# Substitutions in an antibody Fv designed against SsaALP

The target was the peptidase C51 domain of the probable autolysin SsaALP from Staphylococcus aureus.

Target sequence: TPTATTGSNGNASSFNHQNLYTAGQCTWYVFDRRAQAGSPISTYWSDAKYWAGNAANDGYQVNNTPSVGSIMQSTPGPYGHVAYVERVNGDGSILISEMNYTYGPYNMNYRTIPASEVSSYAFIH

Starting Fv, with heavy (H:) and light (L:) chains each numbered sequentially: VH: QVQLVQSGAEVKKPGSSVKVSCKASGYSLTYYPISWVRQAPGQGLEWMGRISFPVGYTNYAQKFQGRVTITADKSTSTAYMELSSLRSEDTAVYYCARFATIDPDGNPKDYWGQGTTVTVSS VL: QSVLTQPPSASGTPGQRVTISCSGSSSNSFSDYVNWYQQLPGTAPKLLIYDNNERLRGVPDRFSGSKSGTSASLAISGLQSEDEADYYCAAWDYSLDRWVFGGGIKLTVL

Predicted complex (target, then binder):
């Protein structure tokens, strides 16, 4: 798949840094996945629970509507969680990819989020 | 088609080491952890450890800590498990597995190698 | 030292429903999700049930999984002779950062 040369980010120059998120964590995975997709993000957004606010401050669009390539943010536990939206299905459900959701650091998995739950999450575009 | 193909059976003497290979095809090795599980004759399954990517982070079961080393070579798409200081109770079938993962199609998948019999005898 | 406990054997006759159990030894050191494996003689284990109750594609509907507290169950309805196998539960131990298998249940179809 060709790499996109234009990102959806608000400040492209600040996003060419090495990945400074803790290796094996959800944030670390999503940073790399966004870069791989040609839509880099900041390495300075801190814990996952802060990503929606920090992304908005950096000029990213944040809302409750998923799109392919957007970041799903949730706030479970003390640090929150982030995942990458791989597919939006016709029934309104979405397929996400993520790391450290289950089975420890560095464990990547996919999950289907039911349409009934999608609006409860923030999406960073 | 995802496959994990392991190296052949080994007969070893006590005190030696064995290194079993596990070649992955049909997917990129770097996207999913590879676990090693053994099964002694007539016994249950025993998880030994895993290697996770891309950094090669390893987790080992306490029973094998200090004797097992799990590695991988991304260029050949091959994982390895080396067990040292072999004893007769290490006689077992050793499996590699891409264990309890969800593929991009959203469905749970499990892939196991065919198993490698290691016999430790004098 | 976390343990998943399974009875060593179970049996049933064709057409019956059998339930195979798996119990955790302690509180929430294990994940909330239990996986179930079938192992036919001379073969590698095969995943039947993912995350307590999600059946893999190709696994017959007569296999079902459930979990309540620290106990998990695999139910096989309409038992068939080909269901004779060893069955293992597995869960991730978050305190020790490792996978744990139950001891296995040998299911005999009489």

All structures and binding effects described here were predicted by computation, and none was measured.

## Mutant 1

The starting design, as the first template, received H: tyrosine 32 to serine and H: alanine 100 to leucine. H:Tyr32 in CDR-H1 had grazed target Met108 and Tyr110, and H:Ala100 in CDR-H3 had just reached target Tyr103.

The mutant scored level with the template and was not kept. H:Leu100 packed against target Tyr103 and H:Tyr31 gained contacts around target Asp32, but H:Arg50, H:Val55 and H:Pro104 all lost some contact. Gains and losses may have cancelled.

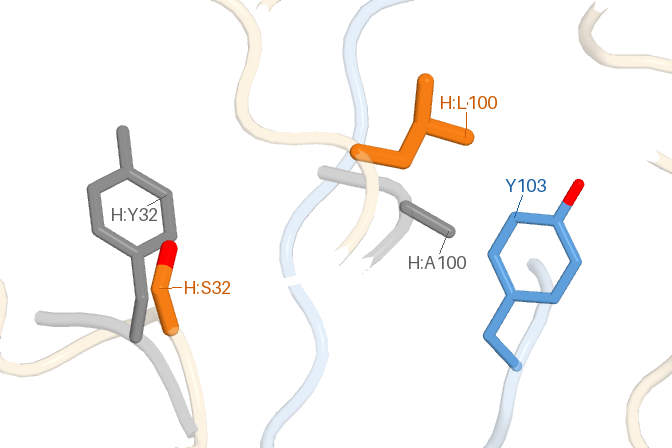
H: alanine 100 to leucine and H: tyrosine 32 to serine, with the old binder overlaid on the new pose, old side chains in gray, new ones in orange and target Tyr103 in blue. Dashes in these pictures mark polar contacts in a single prediction; the text goes by what most predictions agree on, which may be fewer bonds.

## Mutant 2

The substitution was L: tryptophan 92 to valine, in CDR-L3, where the indole had rested against target Tyr103 and Gly104.

It was predicted to weaken binding, and no reliable pose emerged. A small, branched valine probably could not cover this target loop as the broad ring had.

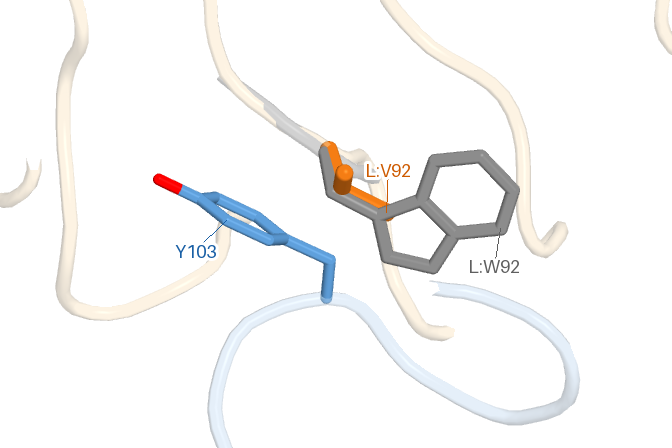
L: tryptophan 92 to valine near target Tyr103, with the old binder overlaid on the new pose.

## Mutant 3

H: arginine 50 to tryptophan replaced a CDR-H2 residue that had hydrogen-bonded to the backbone of target Tyr103 and Pro105.

The predicted effect was probably negative, and the binder's placement was uncertain. Arginine can donate hydrogen bonds to several backbone carbonyls at once, which a rigid indole was unlikely to reproduce.

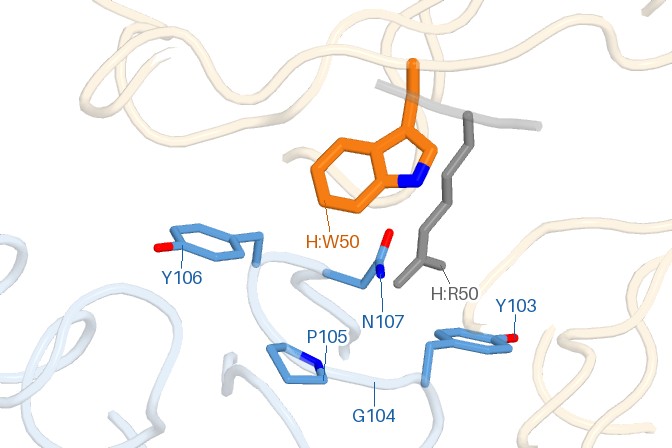
H: arginine 50 to tryptophan beside the target stretch from Tyr103 to Asn107.

## Mutant 4

This mutant combined H: phenylalanine 53 to methionine in CDR-H2 with H: proline 104 to glutamine and H: glycine 106 to tryptophan in CDR-H3. H:Pro104 had lain against target Tyr110, while H:Phe53 and H:Gly106 had brushed target Tyr106 and Leu95, respectively.

It scored below the template and lacked a dependable pose. Replacing both proline and glycine may have reshaped CDR-H3, although no substitution was isolated.

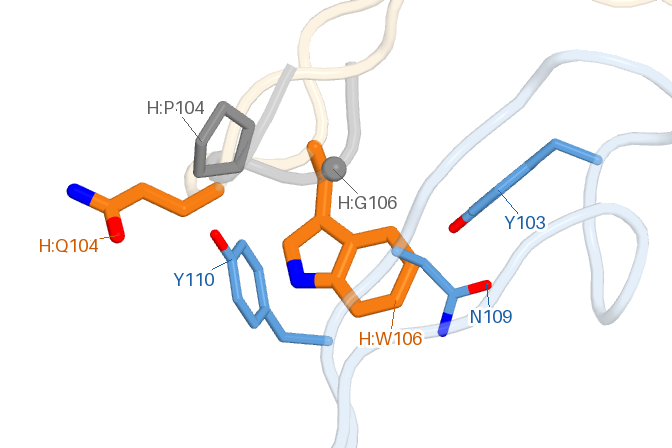
H: proline 104 to glutamine and H: glycine 106 to tryptophan with target Tyr103, Asn109 and Tyr110, the old binder overlaid on the new pose.

## Mutant 5

H: leucine 29 to phenylalanine was paired with H: alanine 100 to tyrosine. H:Leu29 in CDR-H1 had made no consistent target contact, and H:Ala100 had lightly touched target Tyr103.

The result was a predicted loss, with the complex poorly defined. Either ring might have crowded its surroundings, within CDR-H1 or at the interface.

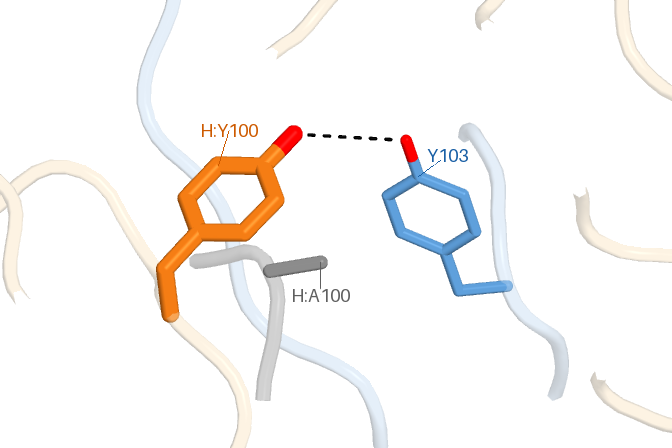
H: alanine 100 to tyrosine beside target Tyr103.

## Mutant 6

The substitutions were H: tyrosine 57 to serine in CDR-H2 and L: aspartate 51 to glutamate in CDR-L2. H:Tyr57 had packed against target Tyr106, and L:Asp51 had hydrogen-bonded to target Tyr103.

Predicted binding was essentially unchanged, so the template stayed. H:Ser57 still met target Tyr106, and the longer L:Glu51 bonded to target Thr102 instead. Packing grew around target Met99, Tyr103 and Tyr106, while H:Val55 left target Trp28. A ring at H:57 appeared dispensable.

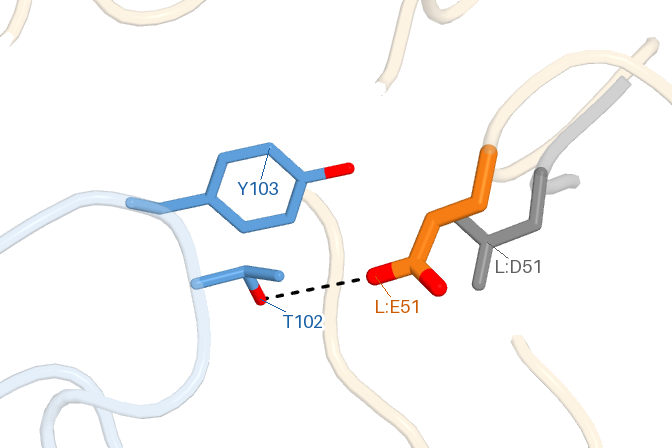
L: aspartate 51 to glutamate with target Thr102 and Tyr103.

## Mutant 7

L: tryptophan 92 to histidine changed the ring lying against target Tyr103 and Gly104.

The mutant was predicted to bind more weakly and could not be placed with confidence. Taken with the valine result, this suggested that the site needed a large nonpolar face, which the smaller, more polar imidazole lacked.

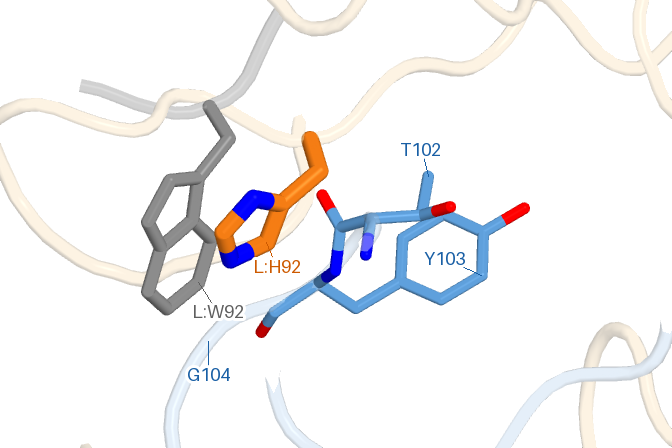
L: tryptophan 92 to histidine with target Thr102, Tyr103 and Gly104.

## Mutant 8

In CDR-L3, L: tyrosine 94 to threonine replaced a side chain that had hydrogen-bonded to the backbone of target Tyr103.

The predicted effect was neutral, and the substitution was dropped. L:Thr94 made no lasting contact, but H:Tyr32, H:Ala100 and L:Asp97 settled against target Tyr110, Tyr103 and Pro105, respectively. The lost bond was perhaps worth little, or was offset by this packing.

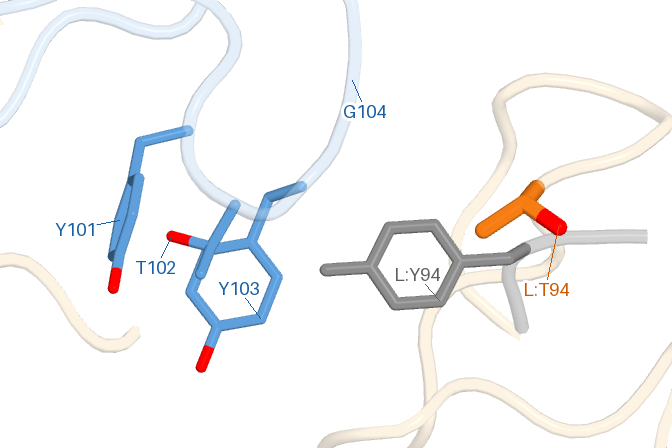
L: tyrosine 94 to threonine with the target stretch from Tyr101 to Gly104.

## Mutant 9

This mutant carried H: arginine 50 to leucine, L: tryptophan 92 to histidine and L: tryptophan 99 to aspartate. The arginine had bonded to the target loop's backbone, and both CDR-L3 tryptophans had packed against target Tyr103.

The combination was predicted to weaken binding and gave no trustworthy pose. The histidine had already been unfavorable alone, and removing hydrogen-bond donors and another indole plausibly left the loop with still less support.

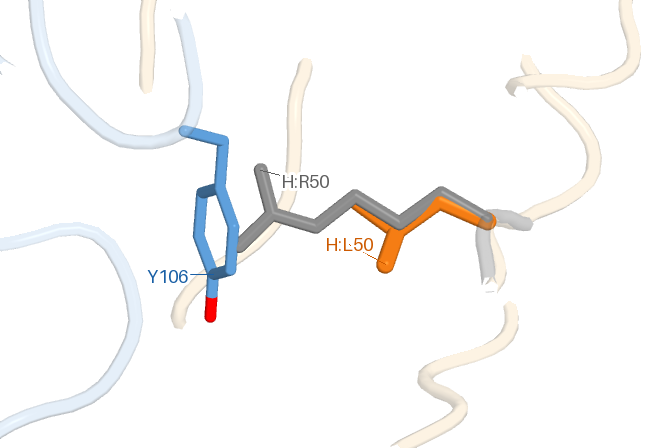
H: arginine 50 to leucine near target Tyr106, with the old binder overlaid on the new pose.

## Mutant 10

H: arginine 50 to isoleucine came with H: phenylalanine 53 to leucine and H: proline 104 to phenylalanine. The old residues had, respectively, bonded to the target loop's backbone, grazed target Tyr106 and rested on target Tyr110.

The mutant scored below the template, with its binding mode unresolved. Isoleucine's inability to replace the arginine's hydrogen bonds fitted the other H:50 variants, but its companions could also have contributed.

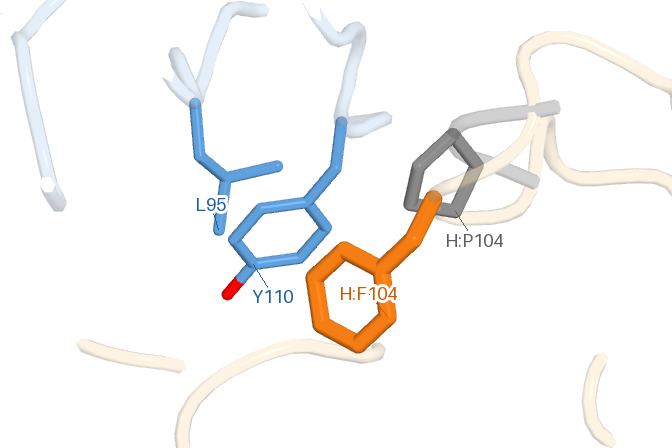
H: proline 104 to phenylalanine with target Leu95 and Tyr110, the old binder overlaid on the new pose.

## Mutant 11

H: serine 52 to alanine altered a small CDR-H2 residue that had sat against target Tyr106.

The predicted effect was negative, and no convincing pose was found. The hydroxyl may have helped organize CDR-H2, but the packing contact alone did not explain the result.

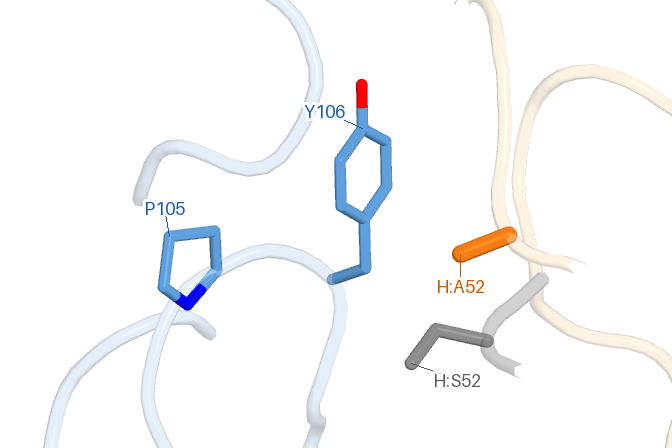
H: serine 52 to alanine beside target Pro105 and Tyr106.

## Mutant 12

The substitutions were H: proline 54 to lysine, H: tyrosine 57 to lysine and L: tyrosine 94 to aspartate. In CDR-H2, H:Pro54 had packed against target Trp28 and H:Tyr57 against target Tyr106, while L:Tyr94 had bonded to the backbone of target Tyr103.

The mutant scored far above the template and replaced it. H:Lys54 kept the packing on target Trp28 and formed a salt bridge with target Asp32, one helical turn away. H:Lys57 lay against target Tyr106, and L:Asp94 had no stable contact. H:Tyr31 gained packing on target Met99 and a main-chain hydrogen bond with target Met108, while H:Pro33 reached target Tyr106.

Lysine seemed suited to the helix, offering a hydrocarbon stem to the ring and a positive tip to the acid. This was a plausible source of the gain, though none of these substitutions was tested alone.

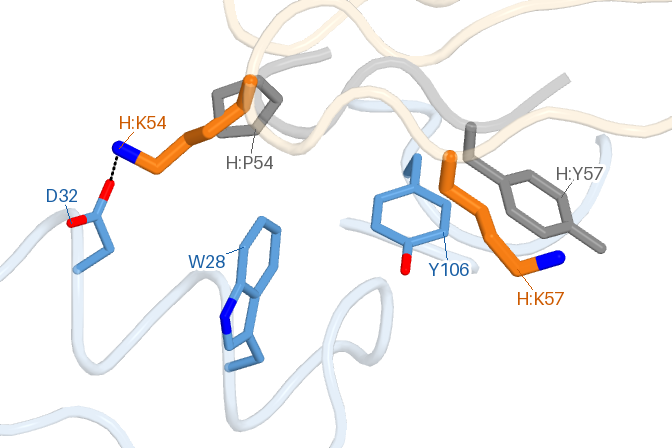
H: proline 54 to lysine and H: tyrosine 57 to lysine with target Trp28, Asp32 and Tyr106.

## Mutant 13

H: alanine 100 to leucine was combined with L: aspartate 32 to asparagine. In this template H:Ala100 had packed against target Tyr103, while L:Asp32 in CDR-L1 had no regular target partner.

A slight predicted gain made this the new template. H:Leu100 kept the contact, and L:Asn32 brushed target Thr102. H:Ile102 gained packing on target Tyr103 and a main-chain hydrogen bond with target Tyr110. Meanwhile H:Arg50 lost its bond to target Tyr103, and L:Trp92 traded that residue for target Pro105. A closer CDR-H3 fit may have narrowly outweighed the losses, but the leucine could not be credited alone, having also appeared in the neutral mutant 1.

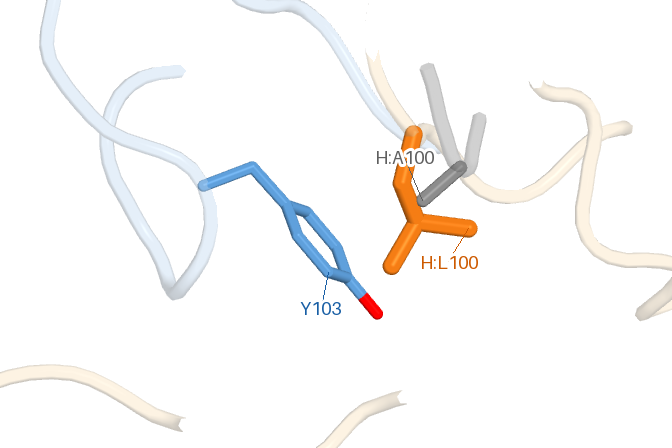
H: alanine 100 to leucine beside target Tyr103.

## Mutant 14

This mutant joined H: tyrosine 32 to serine with H: phenylalanine 99 to glutamine. H:Tyr32 had by now come to rest on target Met108, whereas H:Phe99 in CDR-H3 had no persistent target contact.

The predicted loss was large, and the pose became unreliable. Serine had been tolerated in mutant 1, when the tyrosine only grazed the target, so the ring may have since grown in importance. This pair alone could not separate the two effects.

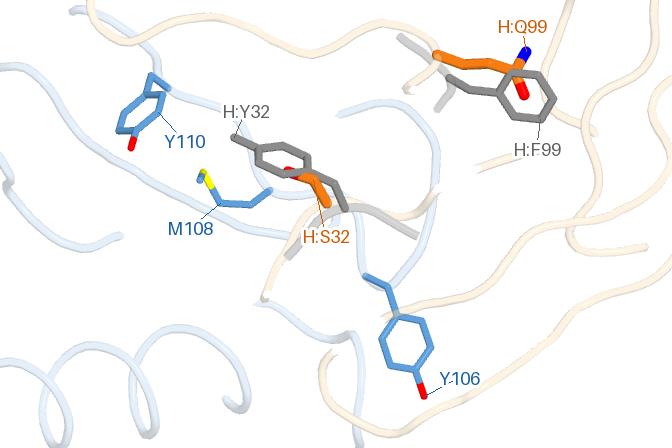
H: tyrosine 32 to serine and H: phenylalanine 99 to glutamine with target Tyr106, Met108 and Tyr110.

## Mutant 15

H: threonine 58 to proline changed a CDR-H2 residue that had not consistently touched the target.

The mutant scored about even with the template and was set aside. H:Pro58 also stayed off the interface, which probably explained the indifference, although L:Phe30 picked up packing on target Pro76.

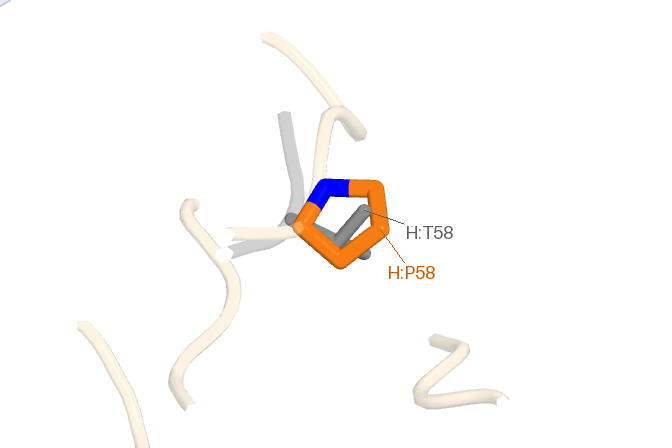
H: threonine 58 to proline, with no target residue near enough to be drawn.

## Mutant 16

H: phenylalanine 99 to glutamine was made alone, at a position that had lacked stable target contact.

The mutant was predicted to bind more tightly and became the template. H:Gln99 only skimmed target Tyr103 and Asn107, but L:Asn32 now packed against target Thr102 and L:Trp92 regained target Tyr103. The benefit may have been indirect, with a slimmer, polar side chain letting the target loop seat better. The loss in mutant 14 therefore pointed to H:Ser32, alone or in combination with the glutamine.

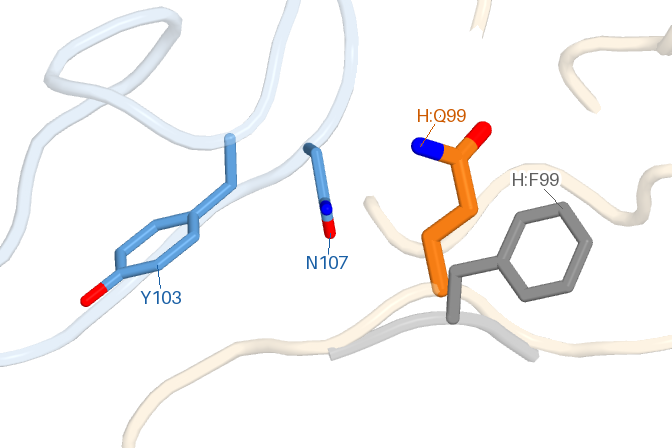
H: phenylalanine 99 to glutamine with target Tyr103 and Asn107.

## The final design

Mutant 16 was the best design overall and scored far above the start, with a confidently predicted interface. It carried H:Lys54, H:Lys57 and L:Asp94 from mutant 12, H:Leu100 and L:Asn32 from mutant 13, and H:Gln99.

Final sequence: VH: QVQLVQSGAEVKKPGSSVKVSCKASGYSLTYYPISWVRQAPGQGLEWMGRISFKVGKTNYAQKFQGRVTITADKSTSTAYMELSSLRSEDTAVYYCARQLTIDPDGNPKDYWGQGTTVTVSS VL: QSVLTQPPSASGTPGQRVTISCSGSSSNSFSNYVNWYQQLPGTAPKLLIYDNNERLRGVPDRFSGSKSGTSASLAISGLQSEDEADYYCAAWDDSLDRWVFGGGIKLTVL

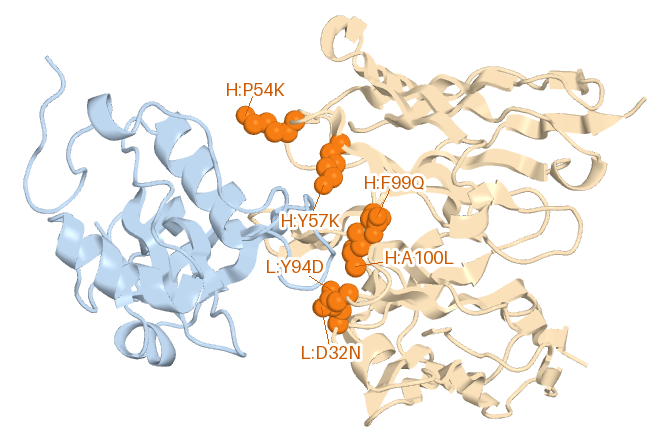
The whole final complex, with the target in pale blue, the binder in pale orange and side chains that differ from the start as orange spheres.

## What this target wants from a binder

The predictions favored enclosing the target loop from Thr102 to Asn107 with nonpolar surfaces and well-placed hydrogen bonds. Target Tyr103 was met by the broad ring of L:Trp92, the aliphatic H:Leu100 and H:Ile102, and a hydrogen bond from L:Asp51, while H:Arg50 bonded to the backbone of target Pro105. Target Tyr106 lay against H:Pro33, H:Ser52, H:Val55 and H:Lys57.

On the target helix, the favored designs placed a long, positive side chain at H:54 across Trp28 and Asp32, with H:Tyr31 hydrogen-bonding to target Asp32 and Gln36. Along the target strand, H:Tyr31 and H:Ile102 made main-chain bonds to Met108 and Tyr110, backed by packing from H:Tyr32 and H:Pro104. Glutamine was preferred to phenylalanine at H:99, whereas H:57, H:58 and L:94 tolerated change.

The predictions argued against shrinking L:Trp92, removing the hydroxyl of H:Ser52 and, less conclusively, making H:50 hydrophobic or trimming H:Tyr32 once it lay against target Met108. Replacing H:Pro104 or putting tyrosine at H:100 also fared poorly, though these were tried only alongside other substitutions.